# Nanobody replacements at the interface with an AraC family regulator

The target was an AraC family transcriptional regulator from a Synechococcus strain.

Target sequence, possibly a single domain: MDDLGRTIFSSRSSISQSCREQVGIGPMALLKQIRLQQVHHALRHREKRQLLACDTVQEVANHFGFHSRNHFARDYRNLFGEAPRQTLARSAA

Starting nanobody, numbered sequentially along the chain: QVQLVESGGGLVQAEGSLRLSCLVSGDTIDNYSLGWYRQAPGKQREFVARISSTGNTLYADSVRGRFTISKDNSKKTLYLQMGSLQPEDTAVYYCRLSGWSSYWGQGTQVTVSS

Predicted structure:
């Protein structure tokens, strides 16, 4: 009766807490980190960009679900220590 | 302010051809990824084709070899040349301009009769 309802609500809360305890961040923040890693990989690898038909930082970011330039740029720099265009420039070398 | 207007849809017999156009106003298209999507009745909108800012193209498997996406930056126009059309291609076709902001057209109906 209410055990299923409480279990469902508990399991969403428990998943978030377990993720934070084991990974150090919540599941939504972890997903964002994974998407940022995918962007970084694509910016580093021209063959990946060609496969995705993405050539610019904007196109790669949009492909992986980033639609706010300022939030993306801040989060990317926080994670990788450089701007996305700097990562892209190294792959052209 | 940015507006996209599709045209070129209509009724066509199977194995026929159509050329869709999407005119963009309110901005240039040079730095955007542009694409075509379609939605058949009762189905989710699905990807058809994309062209990057520098001209690289990507096609859905279902249209590869039959459809050609292209653009003309000076005319601010995106095109979709559709060949070997089948009844399964019947849908409303939407153009999309993808930058940090995304913009959609109102759609144009394509109906392929057997």
């Amino acid at each position: 009766m209410d055990d299923l309802g409480r279990t469902i609500f508990s399991s969403r809360s428990s998943i978030s807490q377990s993720c934070r305890e084991q990974v150090g961040i919540g599941p939504m923040a972890l997903l964002k980190q994974i998407r940022l890693q995918q962007v970084h990989h694509a910016l580093r690898h021209r063959e990946k960009r060609q496969l995705l038909a993405c050539d610019t930082v904007q196109e790669v970011a949009n492909h992986f679900g980033f639609h706010s330039r300022n939030h993306f740029a801040r989060d990317y720099r926080n994670l990788f220590g450089e701007a996305p265009r700097q990562t892209l420039a190294r792959s052209a070398a | 302010q940015v507006q996209l207007v599709e045209s070129g849809g209509g009724l066509v017999q199977a194995e026929g051809s159509l050329r869709l156009s999407c005119l963009v106003s309110g901005d240039t298209i040079d730095n955007y990824s542009l694409g075509w999507y379609r939605q058949a009745p009762g189905k989710q909108r699905e990807f058809v084709a994309r062209i990057s800012s520098t001209g690289n193209t990507l096609y859905a498997d279902s249209v590869r070899g039959r459809f050609t996406i292209s653009k003309d930056n000076s005319k601010k126009t995106l095109y979709l040349q559709m060949g070997s059309l089948q009844p399964e291609d019947t849908a409303v076709y939407y153009c999309r301009l993808s930058g940090w902001s995304s913009y959609w057209g109102q759609g144009t109906q394509v109906t392929v009769s057997s």

All structures and outcomes here were computed, so each verdict rests on a prediction and not on an assay.

## CDR2 and CDR1

The Arg50Tyr/Ser53Leu/Thr57Ile mutant lost predicted binding strength against the starting design. Binder Arg50 had hydrogen-bonded to the backbone of target Leu52, and Ser53 to target Glu59, while Thr57 had only grazed target Ala53. The mutant could not be placed reliably on the target. Loss of polar contacts may have contributed, since leucine has no hydroxyl and tyrosine lacks arginine's flexible reach.

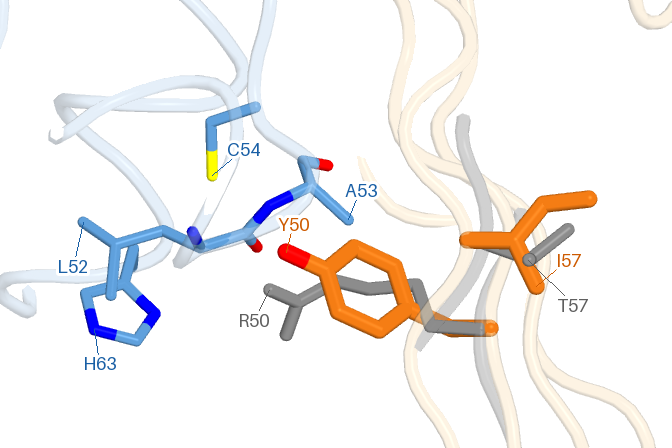
Arg50Tyr and Thr57Ile are overlaid on the earlier pose, with old side chains gray, new ones orange, and target Leu52, Ala53, Cys54 and His63 blue. Dashes in these pictures mark polar contacts in a single prediction; only those that persist from model to model count as bonds in the text.

There was reason to expect that Tyr32Val/Thr57Asp/Leu58Asp made binding weaker. The original contacts were marginal: Tyr32 with target Glu59, Thr57 with target Ala53, and Leu58 with target Leu51, Leu52 and Ala53. No dependable complex emerged, possibly because the new carboxylates were poorly suited to this nonpolar stretch.

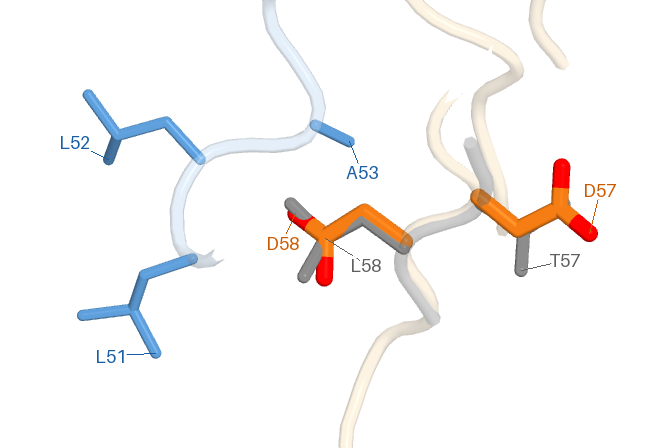
Leu58Asp and Thr57Asp are overlaid on the earlier pose beside target Leu51, Leu52 and Ala53.

Once Asn31Asp/Arg50Gly was introduced, the modelled interaction was undermined and its geometry became uncertain. Binder Asn31 had formed a backbone hydrogen bond to target Gln58, which aspartate could in principle retain. Glycine, however, could not replace the arginine side chain that had reached target Leu52.

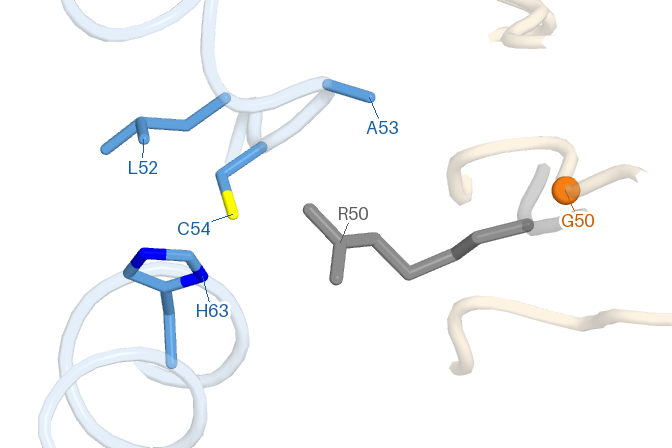
Arg50Gly is shown with target Leu52, Ala53, Cys54 and His63.

The predicted affinity of Asn31Met/Arg50Gly/Leu58Phe was lower than that of the current lead, still the starting design. This mutant again lacked the side chain that bonded to target Leu52, and had no reliable binding mode. The repeated losses suggested a role for binder Arg50, although it was never replaced alone.

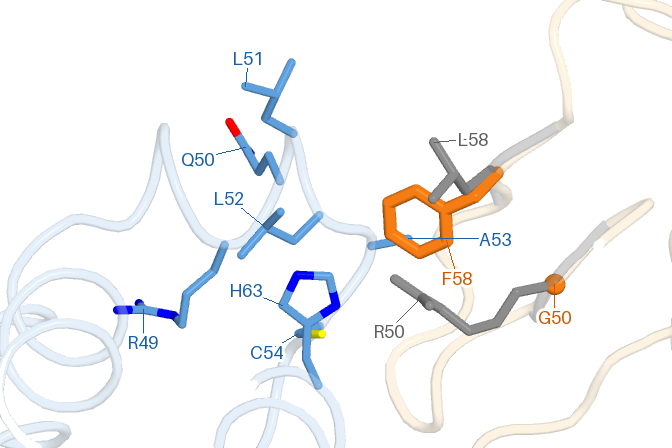
Leu58Phe and Arg50Gly are overlaid on the earlier pose near target Arg49 through Cys54 and His63.

Ser33Arg/Ser53Arg was evaluated next and was predicted to bind more loosely than the current lead. Binder Ser33 had rested against target Glu59, to which Ser53 hydrogen-bonded through both backbone and side chain. Despite their complementary charge, the arginines yielded no credible complex, perhaps because they were too long for these close contacts.

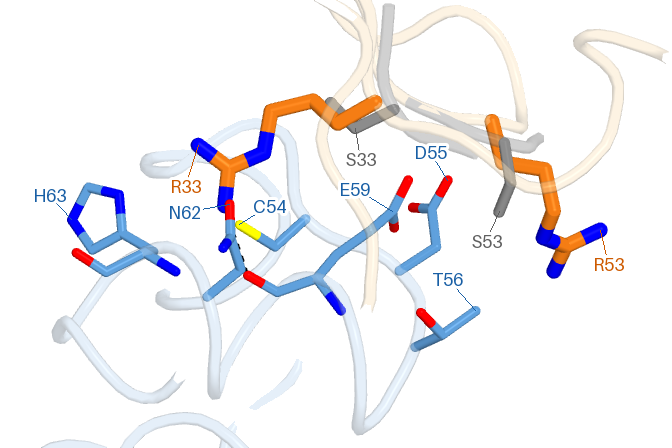
Ser33Arg and Ser53Arg are shown with target residues including Asp55, Glu59 and Asn62.

## The CDR2 turn and CDR3

With Ser53Val/Ser98Pro, computed binding came out about equal to that of the current lead, which was retained. Val53 exchanged serine's bonds to target Glu59 for a backbone bond to target Asp55, while binder Ser52 and Thr54 lost their bonds to that aspartate. In apparent compensation, Pro98 packed against target Glu59, binder Ser33 hydrogen-bonded to it, and binder Arg50 and Ser52 engaged target Ala53.

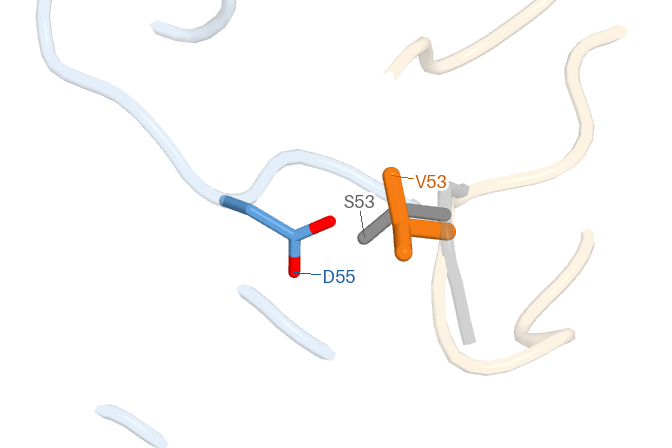
Ser53Val is shown beside target Asp55, with the old binder overlaid on the new pose.

The interaction made by Thr54Arg/Ser98Asp gained predicted strength, and this mutant became the current lead. Arg54 still lay against target Asp55, with a backbone hydrogen bond replacing that of the threonine side chain. Its charge may have suited this acidic loop, although no salt bridge appeared. Asp98 packed against target Asn62, which serine had only brushed, and a backbone bond to target Gln58 shifted from binder Trp100 to Gly99. Neither replacement could be credited separately.

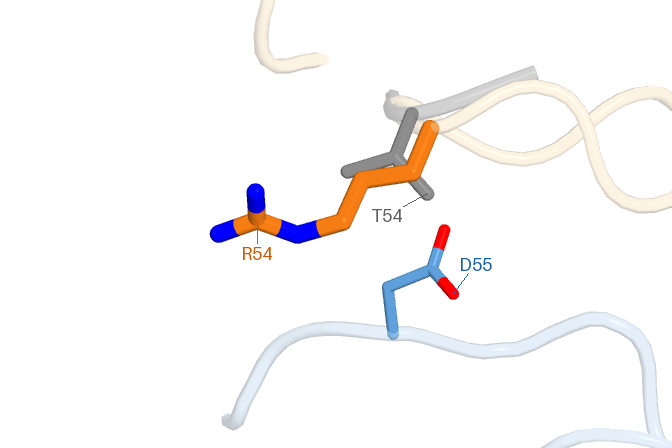
Thr54Arg is shown with target Asp55.

Ser33Val/Gly55Trp/Asp98Thr was expected to make binding weaker. Val33 maintained packing against target Glu59, but Trp55 found no stable partner and Thr98 scarcely reached target Asn62. The backbone bonds from binder Arg54 to target Asp55 and from Gly99 to target Gln58 disappeared. Bonds gained by binder Asn31 and Trp100 to target Gln58 apparently did not compensate.

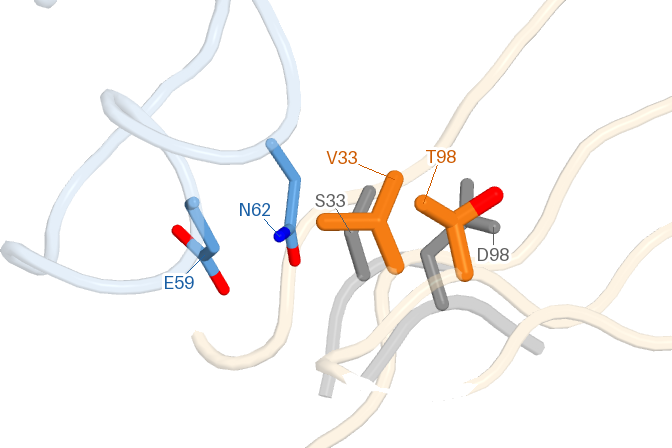
Asp98Thr and Ser33Val are shown with target Glu59 and Asn62.

Once Ser52Arg/Ser53His was made, the predicted interaction was severely undermined. The two binder serines had hydrogen-bonded to target Asp55 and Glu59, respectively. The mutant had no trustworthy placement, suggesting that bulky side chains could not stand in for small hydroxyl donors beside these carboxylates.

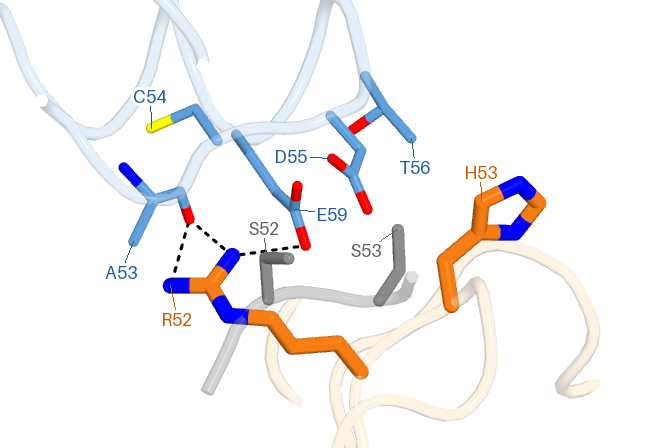
Ser53His and Ser52Arg are shown with target Ala53 through Thr56 and Glu59.

The computed affinity of Gly99Ala/Ser102Leu was higher than that of the current lead, and both replacements were carried forward. Ala99 gave up glycine's backbone bonds to target Gln58 and Asn62, while Leu102 set a nonpolar side chain against target His67, where serine had merely skimmed target Asn62. Binder Tyr32 gained packing against target Gln58, Ser33 a hydrogen bond to target Glu59, and Trp100 a backbone bond to target Asn62. The benefit may therefore have been spread across the interface.

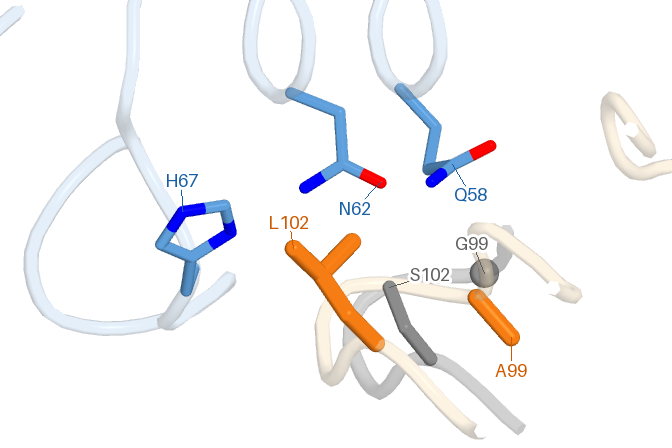
Gly99Ala and Ser102Leu are shown with target Gln58, Asn62 and His67.

Evaluation of Ser52Asp/Ser101Gln predicted a far looser binder than the current lead, with no well-defined complex. Binder Ser52 had hydrogen-bonded to target Asp55, whereas Ser101 had hardly contacted target His67. Repulsion between the new aspartate and target Asp55 was a plausible cause, though an effect of Gln101 could not be excluded.

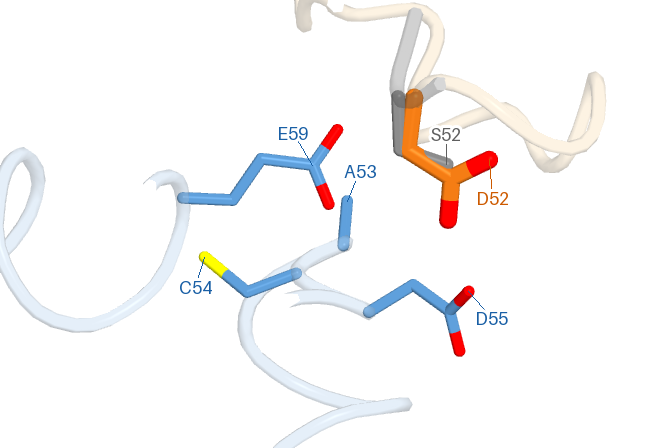
Ser52Asp is shown with target Ala53, Cys54, Asp55 and Glu59.

With Ser53Gly/Asn56Asp, modelled binding came out far weaker. Gly53 kept only the backbone bond to target Glu59. Asp56 stayed against target Ala53 but lost asparagine's hydrogen bond to target Asp55, probably leaving like charges close together. Binder Arg54 traded its backbone bond to that aspartate for a salt bridge, and Tyr32 lost its packing against target Gln58.

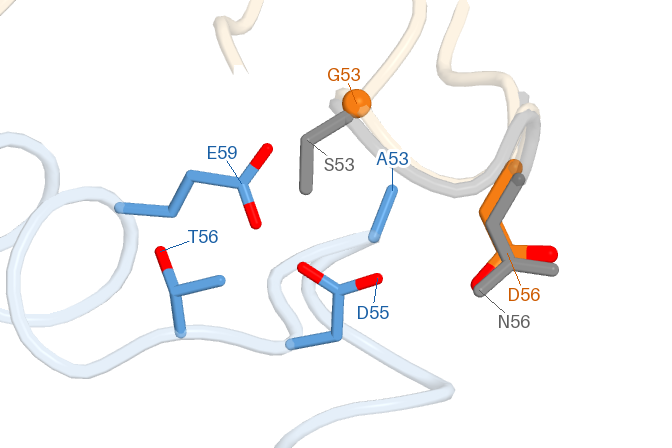
Asn56Asp and Ser53Gly are shown with target Ala53, Asp55, Thr56 and Glu59.

The Ala99Gly/Leu102Asp mutant lost a great deal of predicted strength against the current lead and could not be positioned with confidence. Glycine at binder position 99 had supported backbone bonds in an earlier lead. The likelier cause was thus Asp102, which substituted a short, charged group for the leucine lying against target His67.

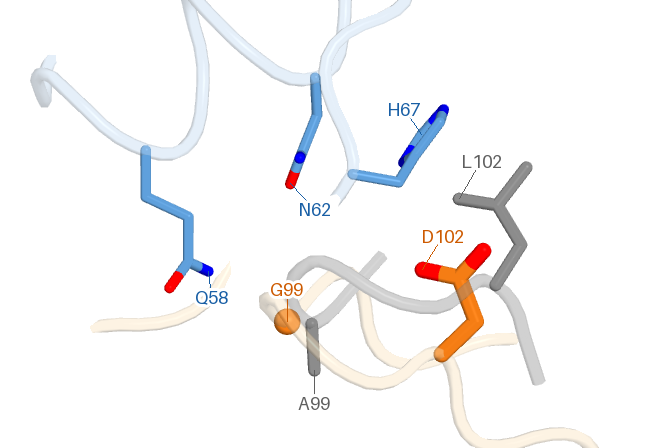
Ala99Gly and Leu102Asp are shown with target Gln58, Asn62 and His67.

## CDR1 and the adjoining loops

There was reason to expect that Tyr32His/Asn56Ser/Ser101Arg made binding stronger, and this mutant became the current lead. His32 hydrogen-bonded to target Gln58, against which tyrosine had only packed, while binder Asp98 lost a backbone bond to the same residue. Ser56 remained against target Ala53 without asparagine's bond to target Asp55, and Arg101, like serine, only grazed target His67. The histidine bond or the added positive charge may have helped, but the contacts did not settle this.

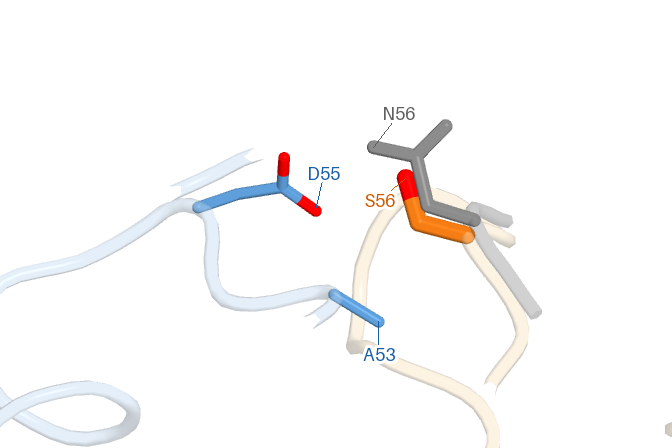
Asn56Ser is shown with target Ala53 and Asp55.

Once Asp30Ser/Asn31Ser was made, the predicted interaction was roughly preserved, and the replacements were not adopted. Binder position 30 had no persistent target contact before or after. Ser31 lost the backbone bond to target Gln58, suggesting that this bond was dispensable here.

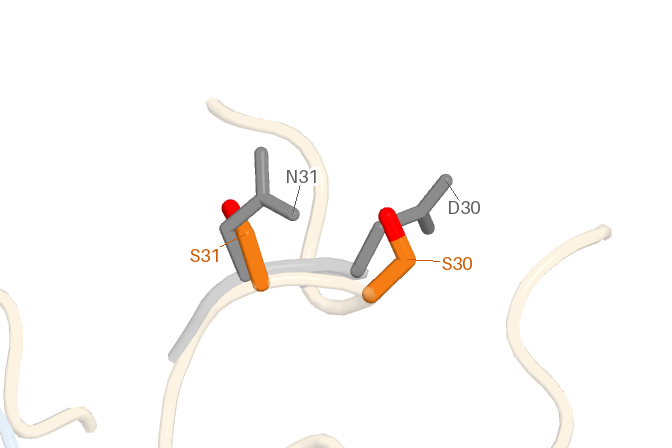
Asn31Ser and Asp30Ser are shown, with no target residue close enough to draw.

The predicted affinity of His32Arg/Ser53Gln was far lower than that of the current lead. Arg32 lost histidine's hydrogen bond to target Gln58. Gln53 retained only the backbone bond to target Glu59, and binder Ser33 also lost its bond to that glutamate. Both new side chains could donate hydrogen bonds, so their length may have been the obstacle.

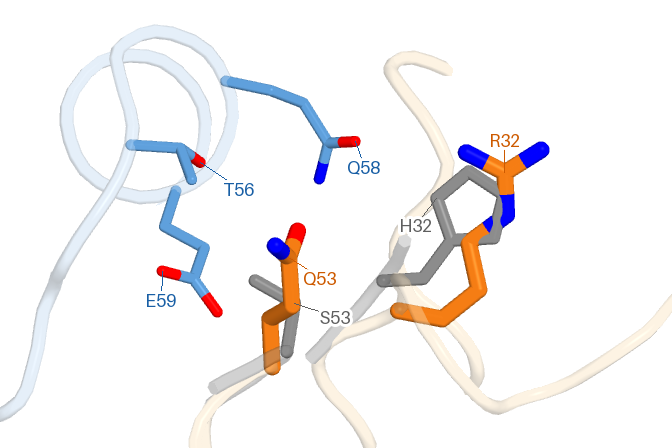
Ser53Gln and His32Arg are shown with target Thr56, Gln58 and Glu59.

## The interface as a whole

The best design carried Tyr32His/Thr54Arg/Asn56Ser/Ser98Asp/Gly99Ala/Ser101Arg/Ser102Leu. It was predicted to bind far better than the starting nanobody, through a confidently modelled interface.

Final sequence: QVQLVESGGGLVQAEGSLRLSCLVSGDTIDNHSLGWYRQAPGKQREFVARISSRGSTLYADSVRGRFTISKDNSKKTLYLQMGSLQPEDTAVYYCRLDAWRLYWGQGTQVTVSS

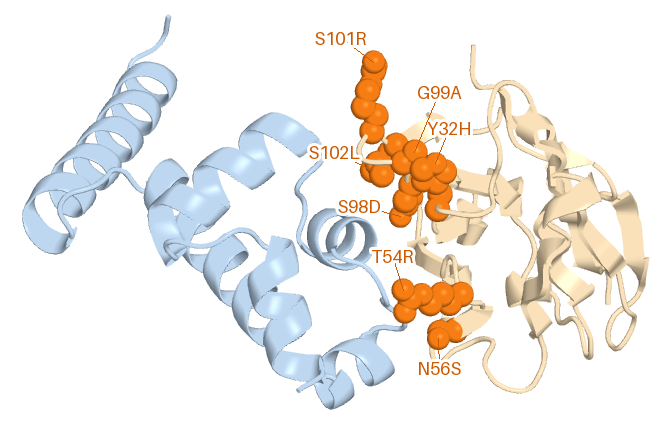
The final complex is shown with the target pale blue, the binder pale orange, and side chains differing from the start as orange spheres.

The predictions favored compact hydrogen-bonding side chains opposite the target's polar groups: binder Ser52 at target Asp55, Ser33 and Ser53 at target Glu59, and His32 at target Gln58. Alongside these, binder Arg50 reached the backbone of target Leu52, Arg54 lay against target Asp55, and Ser56 against target Ala53.

In CDR3, the favored design offered aromatic and nonpolar surface. Binder Trp100, which was never replaced, packed against target Gln58, Ala61, His67, Ser68, Arg69 and Phe72 and made backbone bonds to target Gln58, Asn62 and His67. Binder Leu102 added packing against target His67.

The predictions disfavored mutants that removed binder Arg50, put long or bulky side chains at binder positions 33, 52 or 53, or introduced aspartate at 52, 56, 57, 58 or 102. Valine at 53 was tolerated alongside Pro98, with rearranged contacts. Because replacements were made in combination, these preferences remained inferences, but near the target's carboxylates a small, well-placed donor appeared to matter more than opposite charge alone.